Researcher: The target is a WXG100 family type VII secretion target from Paenibacillus.

Target sequence: MKIDVQRESGIAREIGQHEVSLGAIKENLELYKESLRKSWDADETIHMTHAMELIQTSIGRVASSLRGIESDIISTANAIRQEEDAKEAAEIAAREAAMKQLKNSPHTK

Starting minibinder: MARRFRARGGSPEELEEILDILDEARRIIRELLGLDPDDEELREVFEDIEDLMRFIRRALRRA

Computed backbone of the complex, before any changes:
Amino acid sequence: MKIDVQRESGIAREIGQHEVSLGAIKENLELYKESLRKSWDADETIHMTHAMELIQTSIGRVASSLRGIESDIISTANAIRQEEDAKEAAEIAAREAAMKQLKNSPHTK
Amino acid sequence: MARRFRARGGSPEELEEILDILDEARRIIRELLGLDPDDEELREVFEDIEDLMRFIRRALRRA
């Protein structure tokens, strides 16, 4: 069964949507982090903003990784399909050559 | 600049909005963990998000 490039492209699109969403989340956390520093006591905000910074950093790395994975899924699916098509073409050619040999075999001059 | 402890806008609504953002991140990370359950980086950020959400919920209970 050949690889379904359309299905793989759909998976890549879902991953791309997650990458965009994580980027927006990271930006929104940055805005609220700044707002917390203005709105709350420093003691209450230190642990919270530190944890937000760690999460932002990790989300940024995950989003960057997803961007790469999205590209790799598309490229790999296309490469696999090309190999499968080449194999199928070779099998068809071999079958046709065998059929031609069978028809001509008893009368080889 | 004078600090207005209650009137500075340090409101439960701000913390609730941060919880909503974190909940959205948690859902996305959970979906990604469904694709790659053994990814340590995804597990770590999932736990960090849950820990911060618990901290914020405790802060919301301190009126």

Modeller: Every structure and outcome here is predicted, and none is measured.

Researcher: Would the binder mutation E14I hurt its grip on the target?

Modeller: No, it is predicted to improve it, and this mutant becomes the template. In the binder's first helix, isoleucine gives up glutamate's hydrogen bond to target S35 but stays against target Y32. A nonpolar side chain may suit that aromatic neighbour better. Binder I29 and E41 also gain contacts with target L22 and V62, respectively.

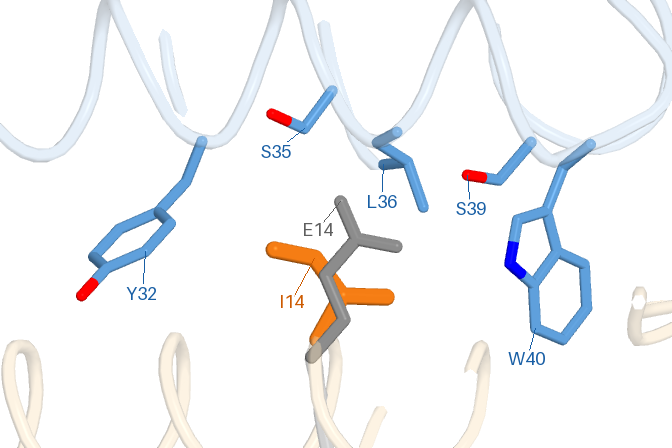
E14I beside target Y32, S35 and L36, with the old side chain gray, the new one orange and target residues blue. These views use one predicted model apiece and draw its polar contacts as dashes; the description keeps to bonds found in a majority of the models.

Researcher: E24Q: keep or toss, binding-wise?

Modeller: Either; predicted binding is about the same, so the template stays. Glutamate in the first helix rests on target I25, while glutamine only grazes it, and the contacts just gained by binder I29 and E41 disappear. Neither those nor the charge seems essential.

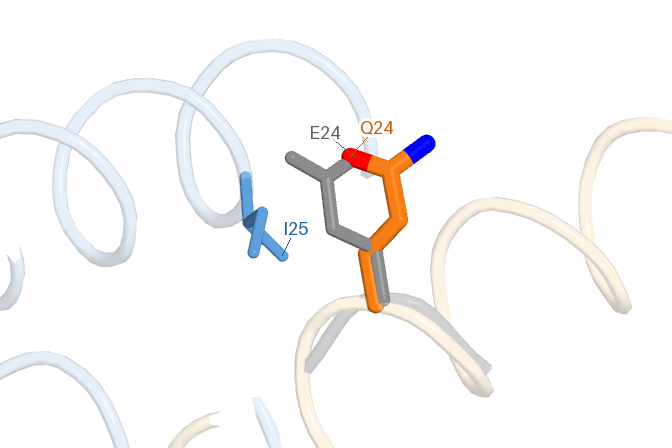
E24Q beside target I25.

Researcher: How does L52F compare with the template?

Modeller: It probably underperforms. Leucine in the second helix nestles against target A51, M52 and I55. Phenylalanine adds target M48, but other contacts go, including binder I14 with target Y32 and binder F55 with target H47. The rigid ring may unsettle an already snug fit.

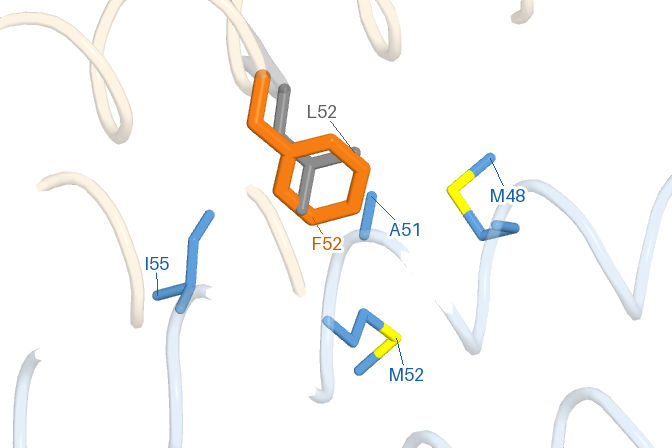
L52F among target M48, A51, M52 and I55.

Researcher: Is R3G a gain, a loss or neutral for binding?

Modeller: Neutral, as modelled. Neither arginine nor glycine holds a lasting target contact from the binder's N-terminal loop, so that side chain seems dispensable.

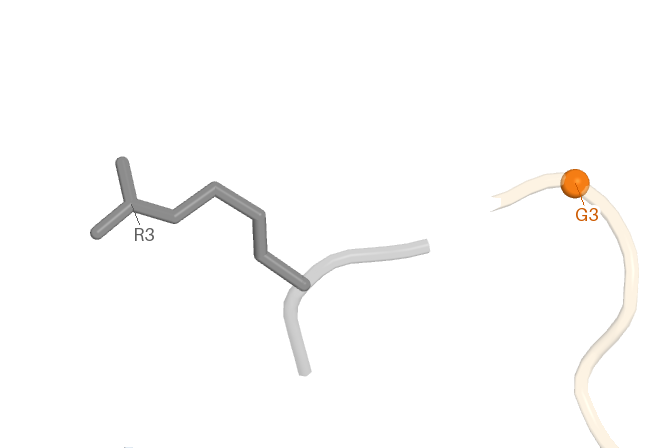
R3G, with the old binder overlaid on the new pose and no target residue close enough to draw.

Researcher: Is the A2Y mutant a stronger binder than the template, or a weaker one?

Modeller: A weaker one, by prediction. Neither residue at this loop position engages the target steadily. Binder M1 gains contact with target W40, and binder R4 a salt bridge to target E44, so the contacts leave the decline unexplained.

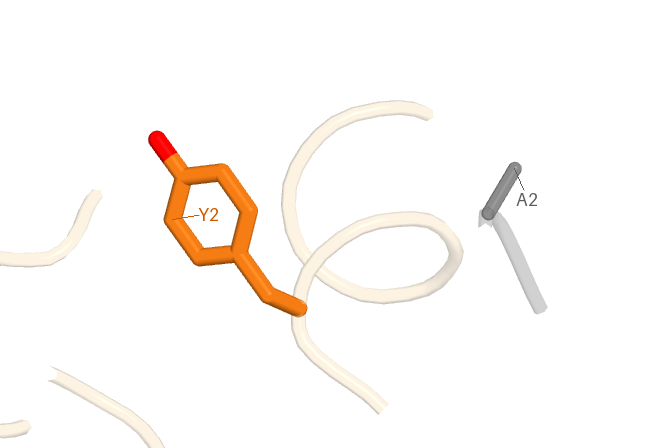
A2Y, with the old binder overlaid on the new pose and no target residue within drawing range.

Researcher: Would F5P bind better or worse?

Modeller: Neither; it is expected to bind about the same. Phenylalanine in the N-terminal loop leans on target W40, whereas proline finds no steady partner. Binder I21 and I29 also lose touch with target L29 and L22, respectively, at no evident cost.

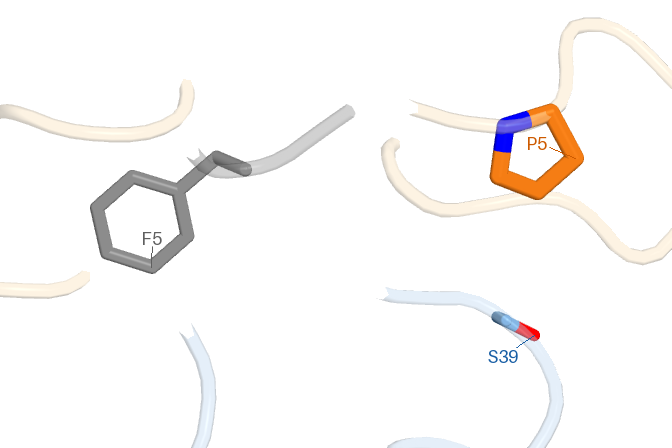
F5P near target S39, with the old binder overlaid on the new pose.

Researcher: Would F5L weaken the binder's hold?

Modeller: Yes, the prediction is weaker binding. Leucine also loses target W40, but proline does so harmlessly, so that contact cannot by itself explain the difference. The template keeps F5.

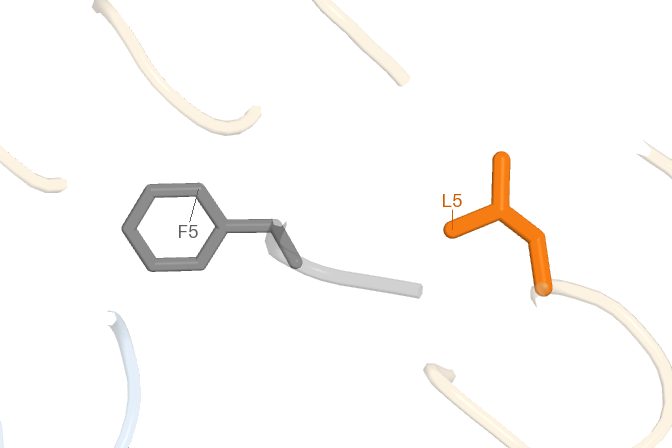
F5L, with the old binder overlaid on the new pose and no target residue near enough to show.

Researcher: Keep or toss I14Q+I49Y?

Modeller: Toss; predicted binding is far worse, and the mutant has no reliable placement on the target. In the template, I14 meets target Y32, and I49, in the second helix, meets target I55. Added polarity at the first or bulk at the second could be responsible, but the pair cannot be separated.

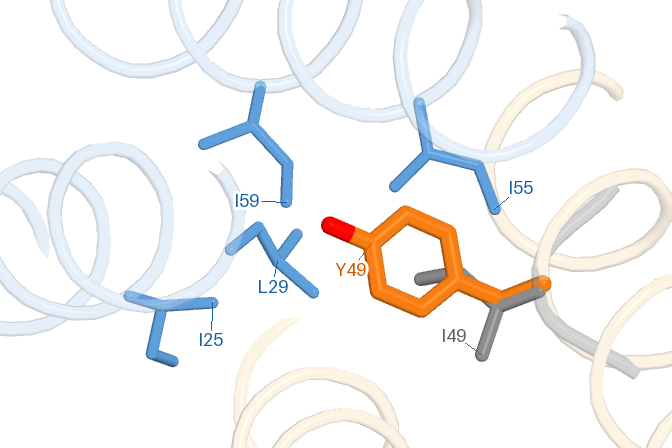
I49Y near target I25, L29, I55 and I59, with the mutant overlaid on the template's pose.

Researcher: How does F55Y measure up against the template?

Modeller: It probably outperforms it, and becomes the new template. Both rings lie against target H47 and M48 from the second helix. The added hydroxyl may suit the partly polar surroundings of the histidine, though no new contact accounts for the gain.

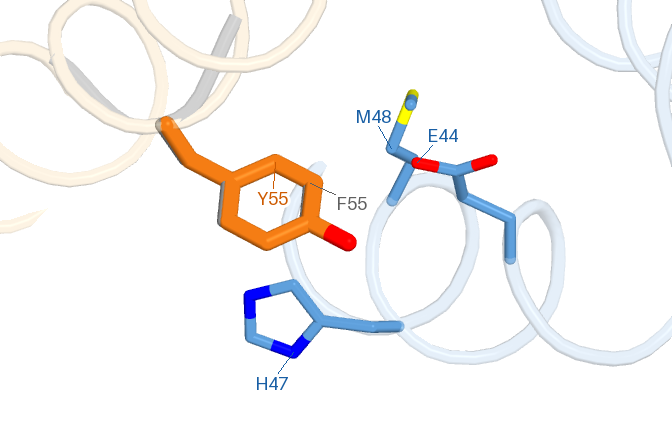
F55Y beside target E44, H47 and M48.

Researcher: Gain, loss or neutral for I49V?

Modeller: A predicted loss. Valine still reaches target I55, but with one carbon fewer it may fill the space less well. Farther away, binder I14 loses target S35 and binder L15 loses target W40.

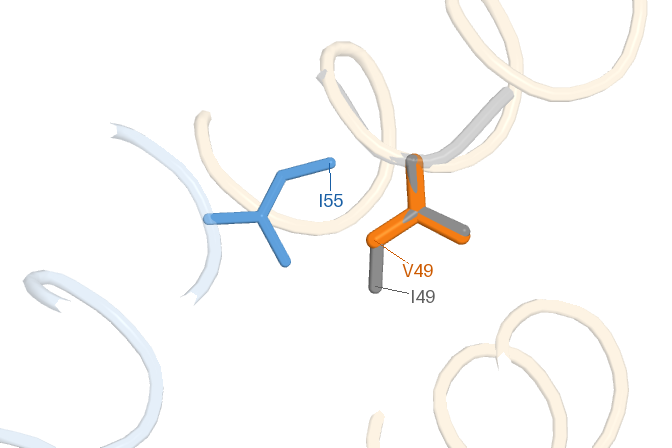
I49V beside target I55.

Researcher: Does M1N make a stronger binder or a weaker one?

Modeller: Neither; it is modelled as equivalent. Both methionine and asparagine lack a steady target contact at the chain's tip. Binder L15 again loses target W40, suggesting that this loss alone does not explain the I49V result.

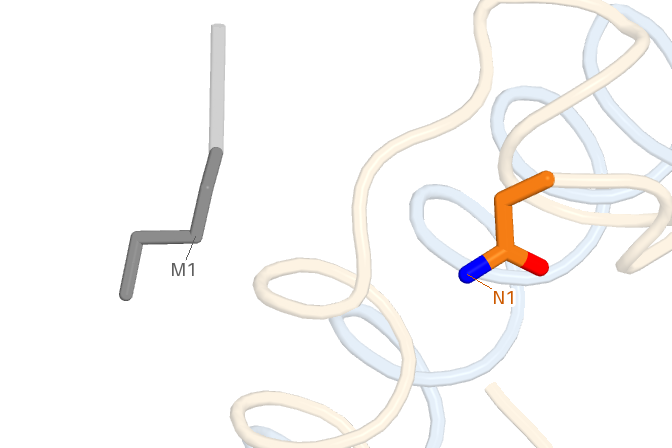
M1N, with the old binder overlaid on the new pose and no target residue close enough to draw.

Researcher: Would E41K bind better or worse than the template?

Modeller: Worse, in the prediction. Glutamate in the second helix forms a salt bridge with target R61 and touches target V62. Lysine loses both and brings a positive charge near the arginine. That likely repulsion seems to outweigh new contacts from binder L22 to target L29 and I55.

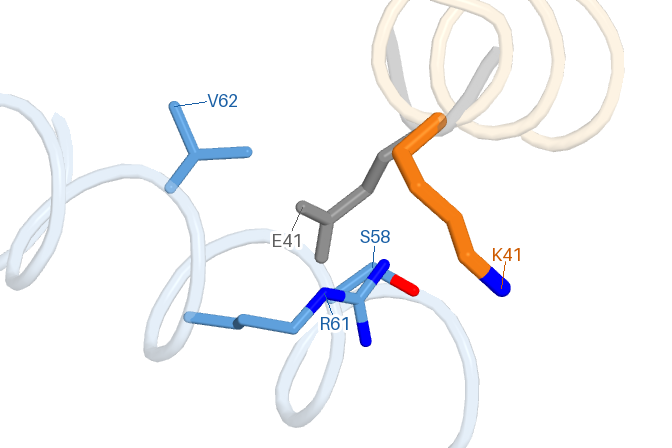
E41K beside target S58, R61 and V62.

Researcher: Would Y55L+A59L hurt binding?

Modeller: Yes, it is expected to weaken it greatly. In the second helix, tyrosine covers target H47 and M48, while alanine just brushes target E44. Both leucines merely skim target M48. Losing the aromatic face is a plausible cause, but A59L may contribute too.

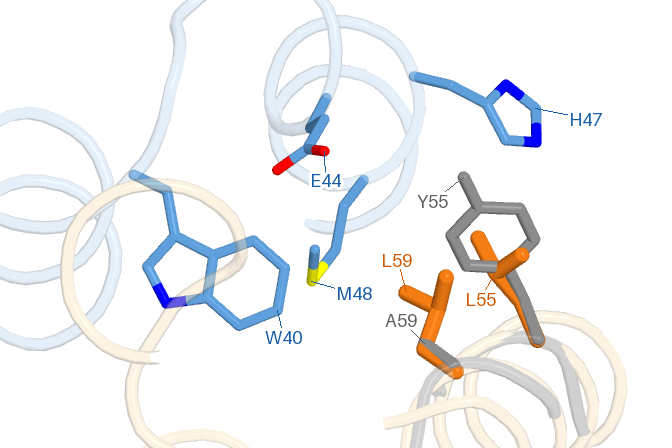
Y55L+A59L near target W40, E44, H47 and M48.

Researcher: And V45Q, keep or toss?

Modeller: Toss; computed binding worsens sharply. Valine in the second helix sits against target S58. Glutamine keeps that contact and adds a hydrogen bond to the serine, while binder I14 loses target Y32. One hydrogen bond may not repay fitting a longer, polar side chain between the helices.

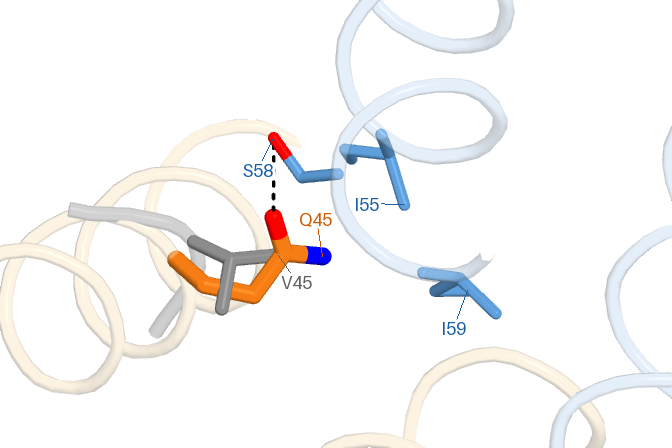
V45Q beside target I55, S58 and I59.

Researcher: How does A25E fare against the template?

Modeller: It is predicted to fall far short. Alanine in the first helix touches target I25. Glutamate also reaches target I59, putting a charge among nonpolar side chains, which is probably costly. Binder E24 loses target I25 and binder I49 loses target I55, consistent with crowding.

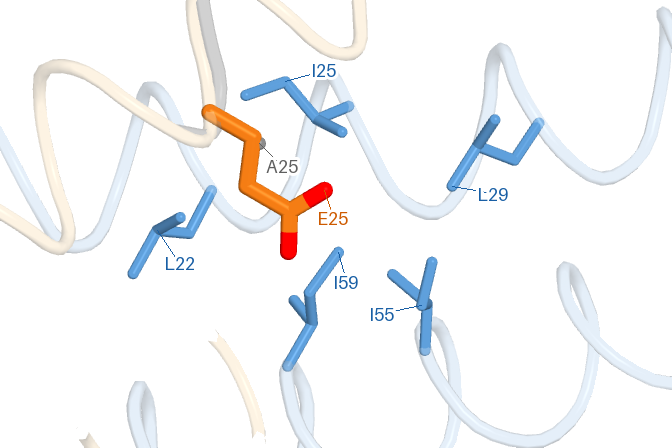
A25E among target L22, I25, L29, I55 and I59.

Researcher: Would you label I21F+L32F a gain, a loss or neutral?

Modeller: A large predicted loss. Both lie in the first helix. I21 contacts target I25, N28 and Y32, and phenylalanine adds target L29. L32 contacts target L66, and its replacement adds target I15 and H18. Binder L22 also gains target L29 and I55. The contacts show no obvious fault; the rings may be too bulky, though neither can be blamed individually.

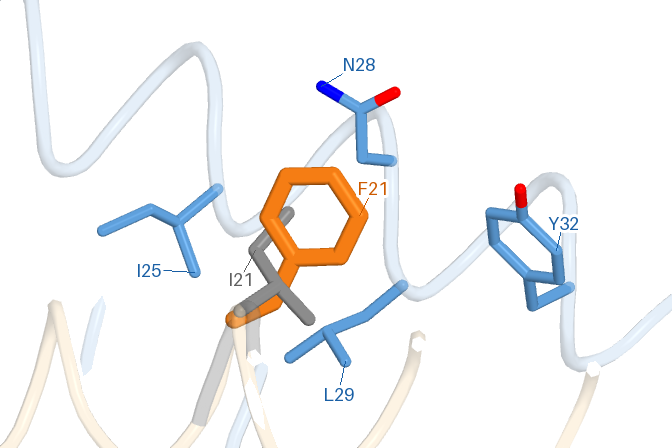
I21F beside target I25, N28, L29 and Y32.

Researcher: Is the D48Y mutant stronger or weaker?

Modeller: Neither; predicted binding is about equal, so the template stands. Aspartate in the second helix hardly reaches target I55, whereas tyrosine lies across target L54 and I55. This may be a tolerant edge where extra coverage earns little.

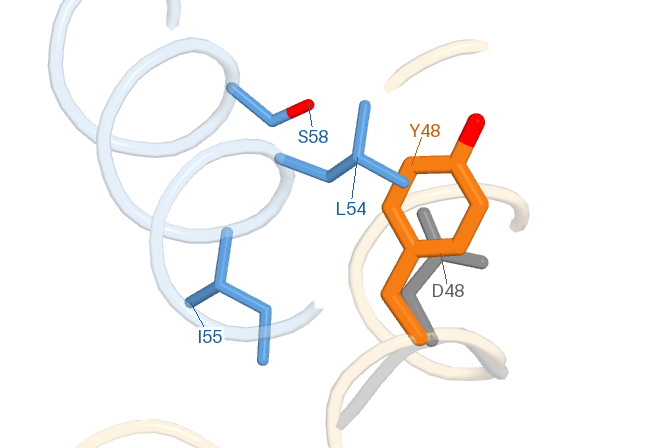
D48Y beside target L54, I55 and S58.

Researcher: Would S11P+I21L bind better or worse?

Modeller: Better, by prediction, and it becomes the template. At the start of the first helix, serine scarcely meets target W40, while proline settles against it. Proline often suits both helix starts and aromatic partners. Leucine keeps isoleucine's contacts with target I25, N28 and Y32 and adds target L29, while binder L22 gains target L29 and I55. Those L29 and I55 contacts also appear with I21F+L32F, so they guarantee nothing, and neither mutation can take sole credit.

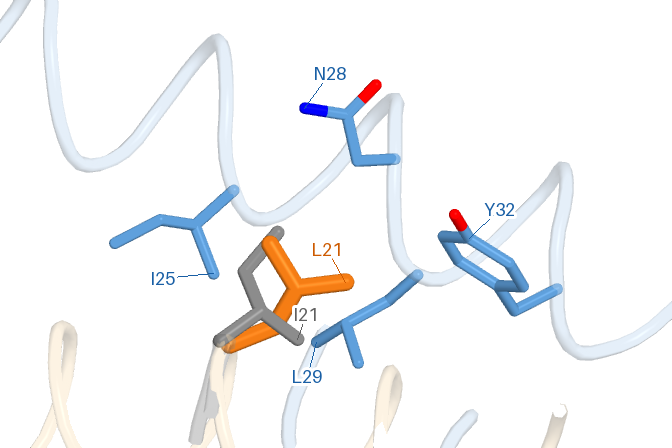
I21L beside target I25, N28, L29 and Y32.

Researcher: Which design is best overall?

Modeller: That mutant, carrying S11P+E14I+I21L+F55Y. It is predicted to bind far better than the starting design, with a confidently modelled interface.

Final sequence: MARRFRARGGPPEILEEILDLLDEARRIIRELLGLDPDDEELREVFEDIEDLMRYIRRALRRA

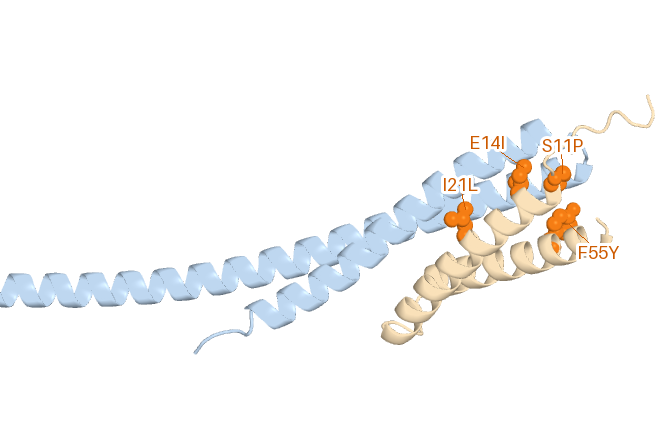
The whole final complex, with the target pale blue, the binder pale orange and side chains that differ from the start as orange spheres.

Researcher: What does this target want from a binder?

Modeller: The predictions favor two helices presenting closely fitted, mostly nonpolar side chains. Along the first, binder I14, L15, I18, L21 and L22 cover the surface around target L29, Y32 and L36, with binder P11 against target W40. Small binder A25 suits target I25. Binder I28 and L32 extend the interface to target L22 and L66, and binder E31 hydrogen-bonds to target H18.

Along the second helix, they favor compact valine at binder 45 opposite target S58, isoleucine over valine at binder 49, and leucine over phenylalanine at binder 52, by target M52 and I55. Tyrosine is preferred at binder 55 against target H47 and M48, and glutamate over lysine at binder 41 near target R61.

They disfavor glutamate at binder 25, glutamine at binder 45 and paired aromatic rings at binder 21 and 32. Binder positions 1, 3, 24 and 48 tolerate the mutations tried, though the N-terminal loop is not uniformly forgiving. Fit and chemistry appear to matter more than simply adding contacts.